# Reshaping a nanobody against a DUF1825 domain-containing protein

The surface this nanobody covers is largely helical, with greasy leucine and phenylalanine side chains lying among charged lysines and glutamates. It belongs to a DUF1825 domain-containing protein, and the sequence shown may be just one domain of it.

Target: MSFFQSELVRGDIQEMIELQQFCFRSAMNFVLLNDERKLDYIDKLELLIEKQKLFHFRIKLSEDPEAKSVLESMKQGIVMLGATPDMTIEEMFDELLEKVVVMRQQLEAKG

Starting nanobody (VHH): DVQLVESGGGLVQPGGSLRLSCAASESIYGYRSLAWYRQGPGEQRELVAVIVSETRTAYADSVKGRFTISRDNAKNMVYLLMSNLRPEDTAVYYCNRDDKGPWGQGTQVTVSS

The two are predicted to dock like this:
Amino acid sequence: MSFFQSELVRGDIQEMIELQQFCFRSAMNFVLLNDERKLDYIDKLELLIEKQKLFHFRIKLSEDPEAKSVLESMKQGIVMLGATPDMTIEEMFDELLEKVVVMRQQLEAKG
Amino acid sequence: DVQLVESGGGLVQPGGSLRLSCAASESIYGYRSLAWYRQGPGEQRELVAVIVSETRTAYADSVKGRFTISRDNAKNMVYLLMSNLRPEDTAVYYCNRDDKGPWGQGTQVTVSS
Repeated sequence: MSFFQSELVRGDIQEMIELQQFCFRSAMNFVLLNDERKLDYIDKLELLIEKQKLFHFRIKLSEDPEAKSVLESMKQGIVMLGATPDMTIEEMFDELLEKVVVMRQQLEAKG
Repeated sequence: DVQLVESGGGLVQPGGSLRLSCAASESIYGYRSLAWYRQGPGEQRELVAVIVSETRTAYADSVKGRFTISRDNAKNMVYLLMSNLRPEDTAVYYCNRDDKGPWGQGTQVTVSS
């Protein structure tokens, strides 16, 4: 059975797509968000990054060669979320999670 | 640099259990990942289990339902609880943040009747 034919894998992919779309739209309008919606964005961004990180490891755990073909496109998606290009994907995950911590602290300091 | 030291291996009968420990020299953030790998005789090192956050884990199909990875951030520890062990689980077990070195000495698990 292909890695992508698993119901669990397909469900995770759909959820990540929905989170990515939400996070991209919210990031484009971030300055306009009130504090409640900024916090919601931060929470969903953190969830997205954690799900992407776990999915990355599931690809590494898979014996299906088709699963491994998506690693580069995942890296590009992570860059679109604000990670520095030319890092390893593991470094990108850590960078983005650090940004989430900073954004949350800044929001809490305001109020 | 974070140094990772594996322990808890030993000789166990099929169906038995062991808990492996991975001690880290520095604080491990809740969102950093740690993984267990293993290398059997004459085989390539393979990823066995990973913990990404406090609760997000994934496992190789060969160990699902039998192995449990967990972490204790206060103690800078990651654990691998291995249950219902089989002879094919015999290997040197390593913990690492990713599949790039450096690797520790590992801890030997031998499952033999």

Nothing here rests on binding measurements; every structure and outcome is a prediction. Residues are numbered sequentially along each chain, without an antibody numbering scheme. Each design is built on, and compared with, the best so far, called the parent.

## Y31W

The binder's Tyr31, in CDR1, rests against target Leu97 and Val101 and makes a backbone hydrogen bond with target Lys53. Predicted binding strength for the Y31W variant is far lower than for the parent.

The variant has no reliable placement on the target. Tryptophan's double ring may be too bulky for this spot.

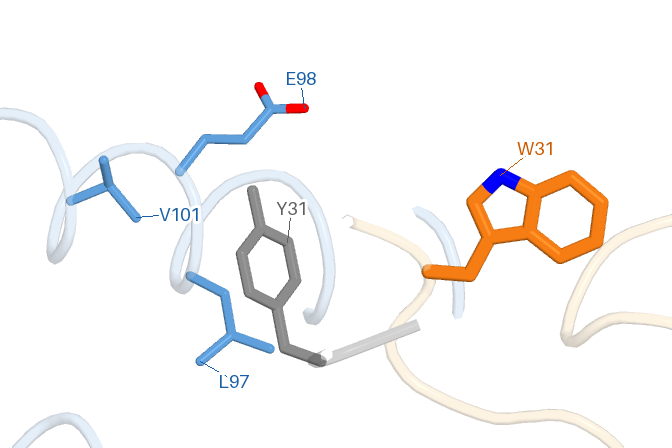
Y31W overlaid on the parent's pose near target Leu97, Glu98 and Val101, with the old side chain gray, the new one orange and target residues blue. Throughout, dashed lines are the polar contacts of just the one model drawn; the text goes by what most predictions agree on, which may be fewer bonds.

## R56E and R97I

In CDR2, Arg56 forms a salt bridge with target Glu50 but also sits near the positive target Lys51. Arg97, in CDR3, grazes target Phe57. As a result of R56E and R97I, predicted affinity is neither gained nor lost.

The binder shifts: Glu56 leans on target Leu54, and Ile97 finds no lasting partner. New contacts, including a salt bridge from binder Lys100 to target Asp94, may offset the lost one.

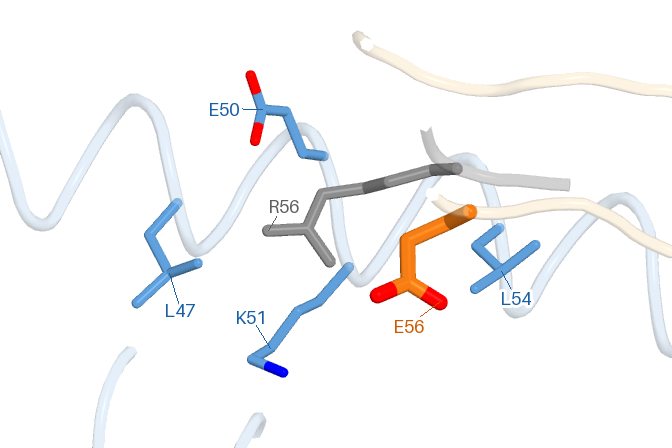
R56E beside target Glu50, Lys51 and Leu54.

## Y31F, S33T and D98Y

Tyr31 lies against target Leu97 and Val101, and Ser33 against target Phe57. In CDR3, Asp98 sits near another acid, target Glu90. The triple variant is predicted to bind about as well as the parent.

Thr33 adds a hydrogen bond to target Lys53, and Tyr98 bonds to target Lys60 and Glu90. However, Phe31 drifts out of contact and binder Asp99 loses its salt bridge to target Lys60, so gains and losses plausibly cancel.

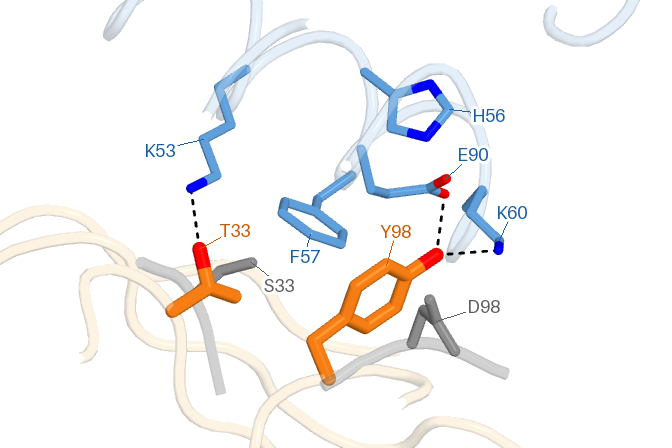
D98Y and S33T with target Lys53, Phe57, Lys60 and Glu90.

## V52I and Y59M

Val52, in CDR2, nestles among target Lys53, Leu54 and Phe57, while Tyr59 only brushes target Leu61. Carrying V52I and Y59M, the modelled complex appears as stable as the parent's.

Both new residues keep the same partners, though binder Ser33 slips off target Phe57. Isoleucine probably fits because it retains valine's branched, nonpolar character.

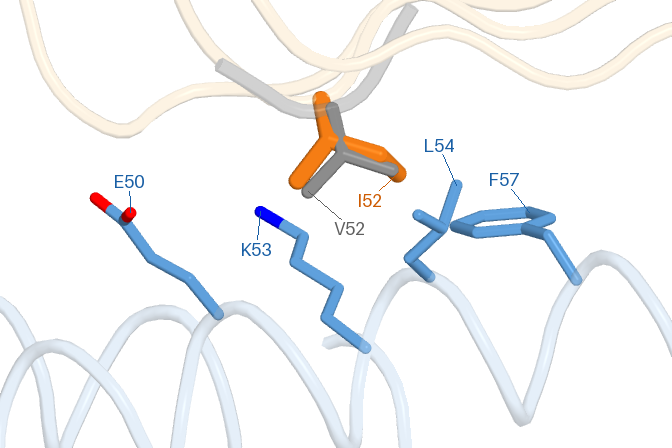
V52I among target Lys53, Leu54 and Phe57.

## Y31V and V52Q

These changes replace the ring beside target Leu97 and Val101, and the valine against target Leu54 and Phe57. It would seem that Y31V and V52Q leave predicted affinity much lower.

No convincing complex emerges. A polar amide may sit badly on that greasy patch, but the shortened side chain at 31 could also be responsible.

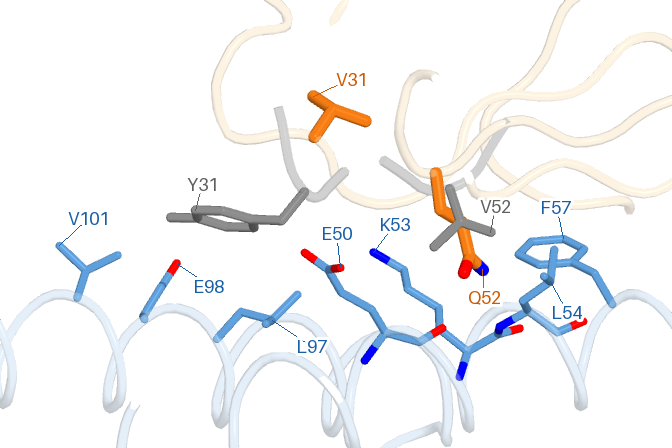
V52Q and Y31V overlaid on the parent's pose near target Leu54, Phe57, Leu97 and Val101.

## Y31F and D98N

Y31F removes the hydroxyl from the ring touching target Leu97 and Val101, and D98N removes the negative charge near target Glu90. Swapping them in is expected to leave the nanobody an equally good binder.

This time Phe31 keeps tyrosine's contacts and adds target Glu98, which also pairs with binder Arg32. Asn98 hydrogen-bonds to target Glu91. The hydroxyl looks dispensable, and the added contacts bring no evident benefit.

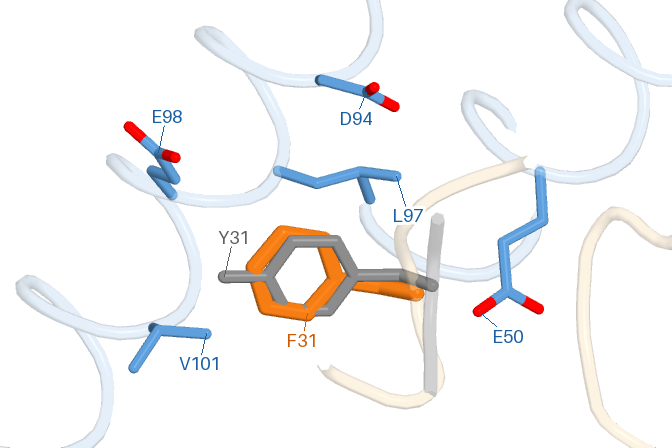
Y31F beside target Leu97, Glu98 and Val101.

## V50Y, V52D and R56W

The binder's Val50 and Val52 both press against target Phe57, and Arg56 pairs with target Glu50. Computed binding strength for this variant falls far below the parent's.

Its position on the target is unresolved. Burying aspartate against nonpolar side chains is usually costly, and either large ring could crowd the interface, so the cause is ambiguous.

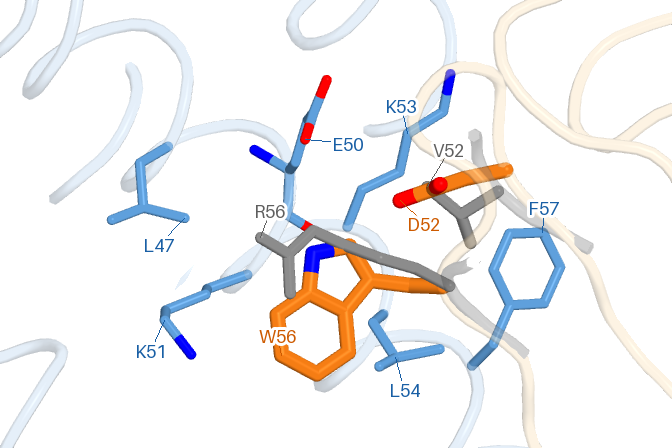
V52D and R56W overlaid on the parent's pose near target Glu50, Lys51, Leu54 and Phe57.

## R32H, V50I and D99N

Arg32, in CDR1, skims target Lys53 and Asp94. Val50 touches target Phe57, and Asp99 forms a salt bridge with target Lys60. With these three changes, much of the predicted affinity is lost.

The model offers no dependable binding mode. Crowding at 50 or the removal of Asp99's charge might contribute, although that salt bridge has vanished once before without a net penalty.

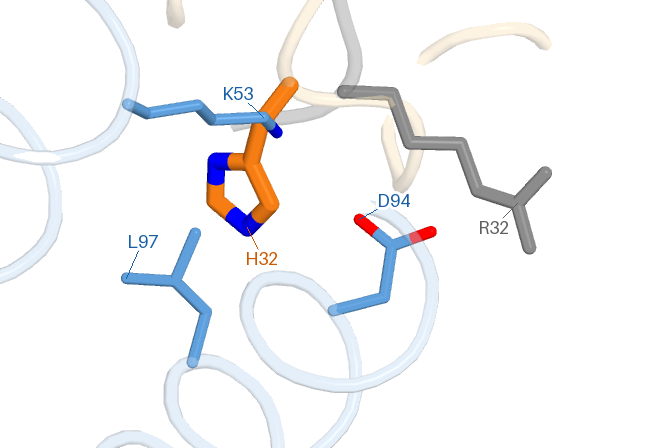
R32H overlaid on the parent's pose near target Lys53, Asp94 and Leu97.

## R32E

This change reverses the charge of Arg32, which has only glancing contact with target Lys53 and Asp94. The R32E variant is predicted to bind about as well as the parent.

Glu32 just reaches target Lys53. In this parent, the position seems too loosely engaged for its charge to matter much.

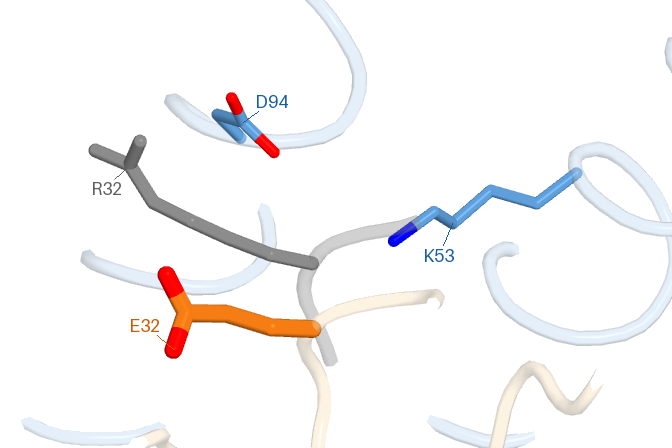
R32E near target Lys53 and Asp94.

## V50L, R97I and K100R

Val50 sits against target Phe57, while in CDR3, Arg97 grazes that same ring and Lys100 grazes target Thr88. Carrying these changes, the modelled complex appears far less stable than the parent's.

No trustworthy pose is found. Every design that enlarges Val50 has fared this way, which suggests limited room, though each carries other changes too.

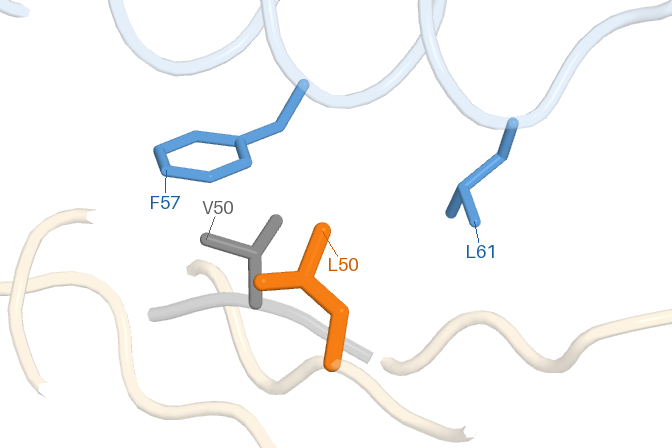
V50L beside target Phe57 and Leu61.

## R56F and Y59H

Arg56 lies between attraction to target Glu50 and repulsion from target Lys51, and Tyr59 has slight contact with target Leu61. It would seem that R56F and Y59H leave predicted affinity where it was.

Phe56 spreads across target Leu47, Glu50, Lys51 and Leu54, while His59 stays peripheral. Nonpolar contact can apparently stand in for the salt bridge.

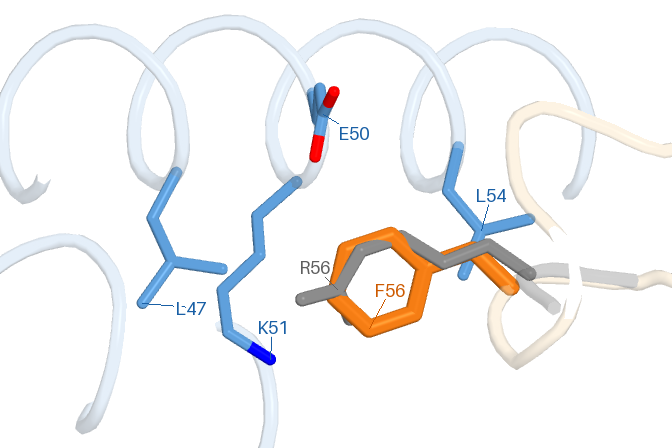
R56F with target Leu47, Glu50, Lys51 and Leu54.

## R56L

Here Arg56 changes alone, giving up both its bridge to target Glu50 and its charge near target Lys51. Swapping in R56L is predicted to make the nanobody a stronger binder, and this design becomes the parent.

Leu56 settles against target Glu50, Lys51 and Leu54. Binder Ala58 gains contact with target Arg58, while Val52 loses target Lys53. Glutamate and lysine have nonpolar stems beneath their charged tips, and leucine probably covers these without repelling either. Its shape may matter too, since phenylalanine, alongside Y59H, brought no gain.

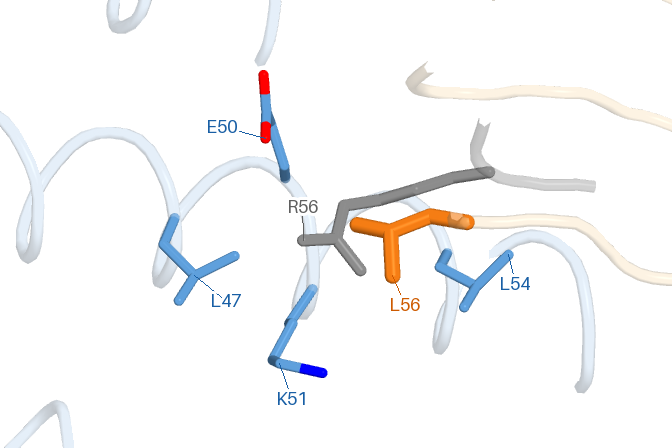
R56L with target Leu47, Glu50, Lys51 and Leu54.

## S53G and Y59W

Both CDR2 residues are marginal to the interface, Ser53 near target Glu50 and Tyr59 near target Leu61. Predicted binding strength for this variant is higher than for the parent, so both changes carry forward.

Gly53 and Trp59 remain marginal, but binder Val52 regains target Lys53. Glycine's flexibility might help the loop settle, yet the contacts explain little and neither change is tested alone.

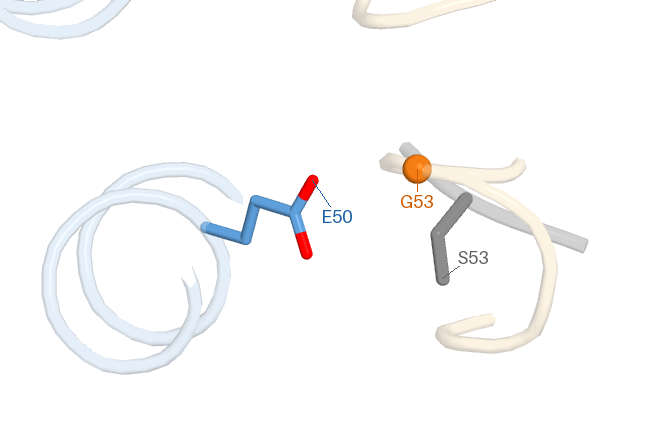
S53G near target Glu50.

## S33T

In the new parent, Ser33 touches target Lys53 and Phe57 and hydrogen-bonds to the lysine. With S33T, predicted affinity is neither gained nor lost.

Thr33 keeps the hydrogen bond and the contact with target Phe57. Elsewhere, binder Thr57 makes a backbone hydrogen bond with target Arg58, and Trp59 reaches target Leu8. The extra methyl seems tolerated, but these contacts yield no clear advantage.

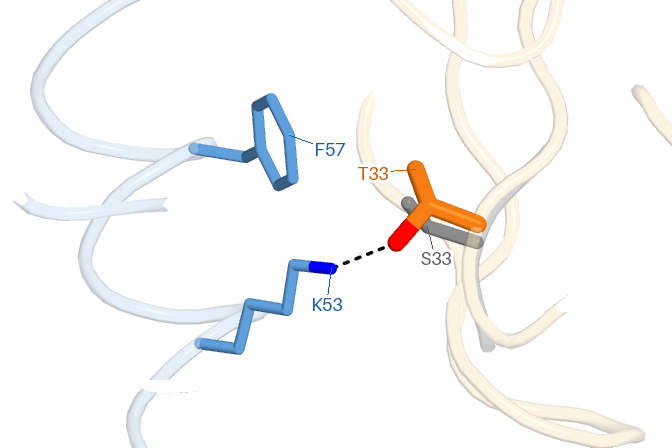
S33T beside target Lys53 and Phe57.

## R32V, S33N and L56I

In this parent, Arg32 is well engaged, forming salt bridges with target Glu46 and Glu50 and a hydrogen bond to the backbone of target Leu97. Ser33 bonds to target Lys53, and Leu56 covers target Glu50, Lys51 and Leu54. The triple variant is predicted to bind far worse.

It cannot be placed with any certainty. Valine cannot make arginine's salt bridges, a plausible cause, though the other changes may contribute.

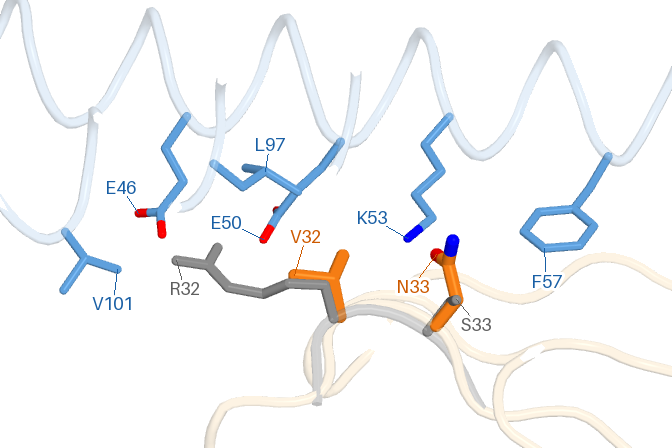
R32V and S33N overlaid on the parent's pose near target Glu46, Glu50, Lys53 and Phe57.

## R32M, T57S and A58I

Arg32 bridges target Glu46 and Glu50. In CDR2, Thr57 skims target Leu54 and Arg58, and Ala58 sits against both. Carrying these changes, the modelled complex appears much less stable than the parent's.

No credible arrangement results. Methionine offers length without charge, and isoleucine may overfill alanine's space; either could account for the drop.

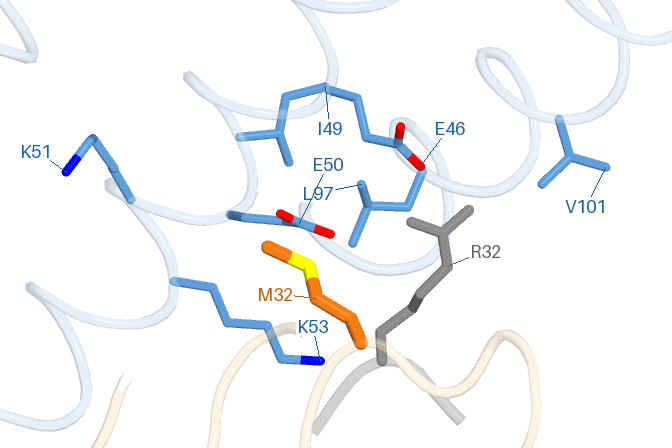
R32M overlaid on the parent's pose near target Glu46, Glu50 and Leu97.

## L56R

This change restores arginine where Leu56 lies over target Glu50, Lys51 and Leu54. It would seem that L56R leaves predicted affinity far lower.

Arg56 recovers its salt bridge to target Glu50 and still touches target Leu54, but again brings positive charge near target Lys51. The bridge apparently cannot repay that repulsion and the lost nonpolar contact.

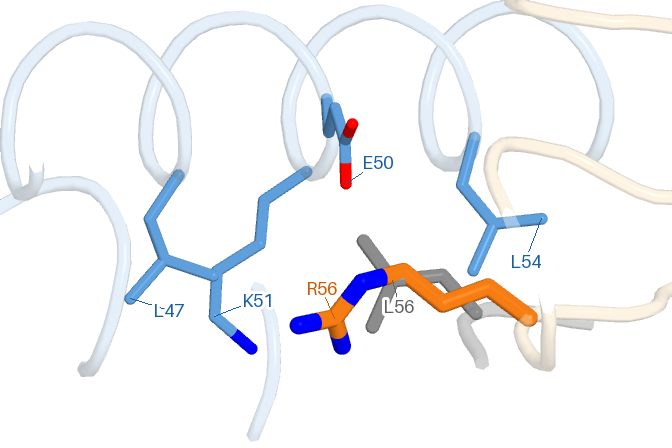
L56R with target Glu50, Lys51 and Leu54.

## Y29K, S33V and G101S

Neither Tyr29 in CDR1 nor Gly101 in CDR3 holds a lasting contact, while Ser33 touches target Phe57 and hydrogen-bonds to target Lys53. Swapping in all three changes is expected to give a stronger binder, and the design becomes the parent.

Lys29 and Ser101 stay off the target. Val33 gives up the hydrogen bond but lies against both of serine's partners. Binder Thr57 bonds through its backbone to target Arg58, Trp59 meets target Leu8, and Asp61 approaches the similarly charged target Glu63.

The Thr57 and Trp59 contacts also appeared with S33T, without benefit. A fully nonpolar residue at 33 may be the difference, although indirect effects of the other two changes remain possible.

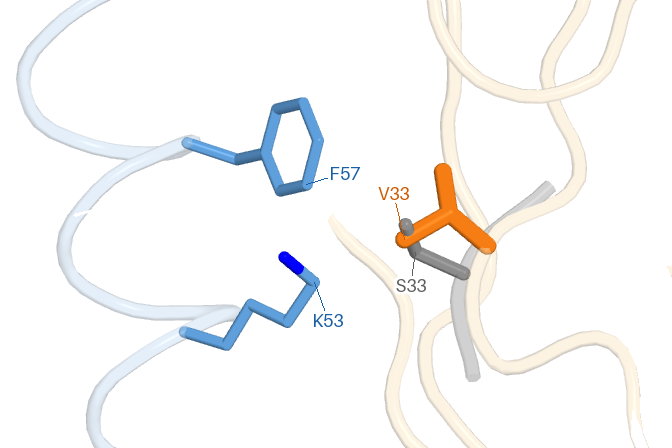
S33V beside target Lys53 and Phe57.

## R32K, A58I and D98G

Arg32 still bridges target Glu46 and Glu50, Ala58 rests on target Leu54 and Arg58, and Asp98 brushes target Lys53 and Phe57. Computed binding strength for this variant is far below the parent's.

The complex is left poorly defined. Lysine keeps the charge but may not span both glutamates. A58I recurs here and is equally suspect, and glycine could loosen CDR3.

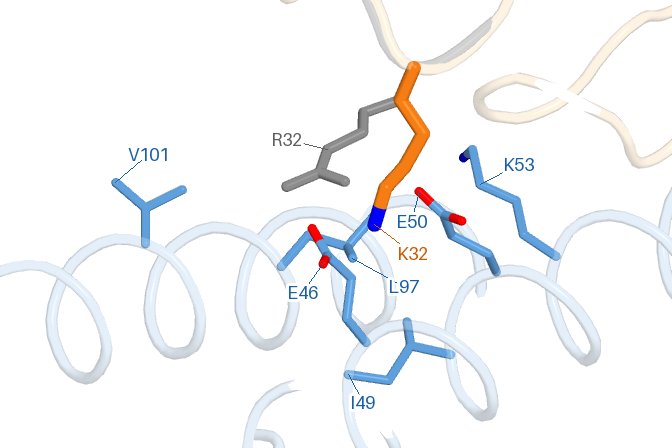
R32K overlaid on the parent's pose near target Glu46, Glu50 and Leu97.

## The resulting nanobody

The best design carries Y29K, S33V, S53G, R56L, Y59W and G101S. It is predicted to bind far better than the starting nanobody, with a confidently modelled interface.

Final sequence: DVQLVESGGGLVQPGGSLRLSCAASESIKGYRVLAWYRQGPGEQRELVAVIVGETLTAWADSVKGRFTISRDNAKNMVYLLMSNLRPEDTAVYYCNRDDKSPWGQGTQVTVSS

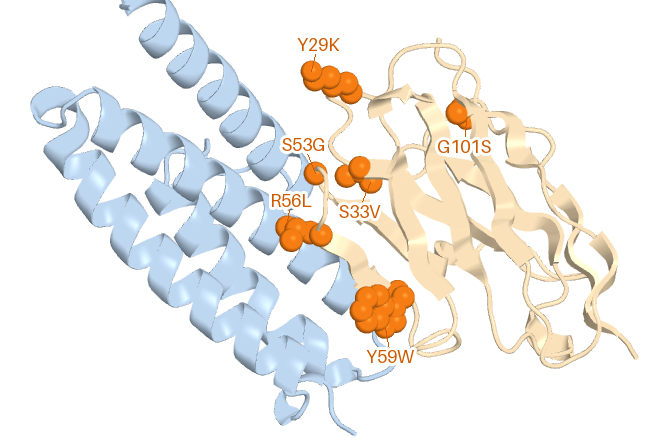
The whole final complex, with the target pale blue, the binder pale orange and side chains that differ from the start as orange spheres.

## What this target wants

The predictions favor compact, nonpolar side chains over target Leu54 and Phe57 and the stems of nearby charged residues. The binder's Val33, Leu47, Val50, Val52, Leu56 and Ala58 supply that cover. The clearest preference is at 56, where leucine beats arginine in both directions of the swap.

Around this core, the favored design has Arg32 bridging target Glu46 and Glu50, Thr57 bonding through its backbone to target Arg58, and Trp59 touching target Leu8. Arg32 appears to matter only once it engages those glutamates.

The predictions argue against arginine at 56 and, in the starting design, tryptophan at 31. They also caution against larger residues at 50 or 58, polar ones at 52, and replacing an engaged Arg32, though these warnings all come from combined changes. Extra hydrogen bonds and salt bridges often leave predicted binding unchanged, so a snug nonpolar fit looks like the better priority.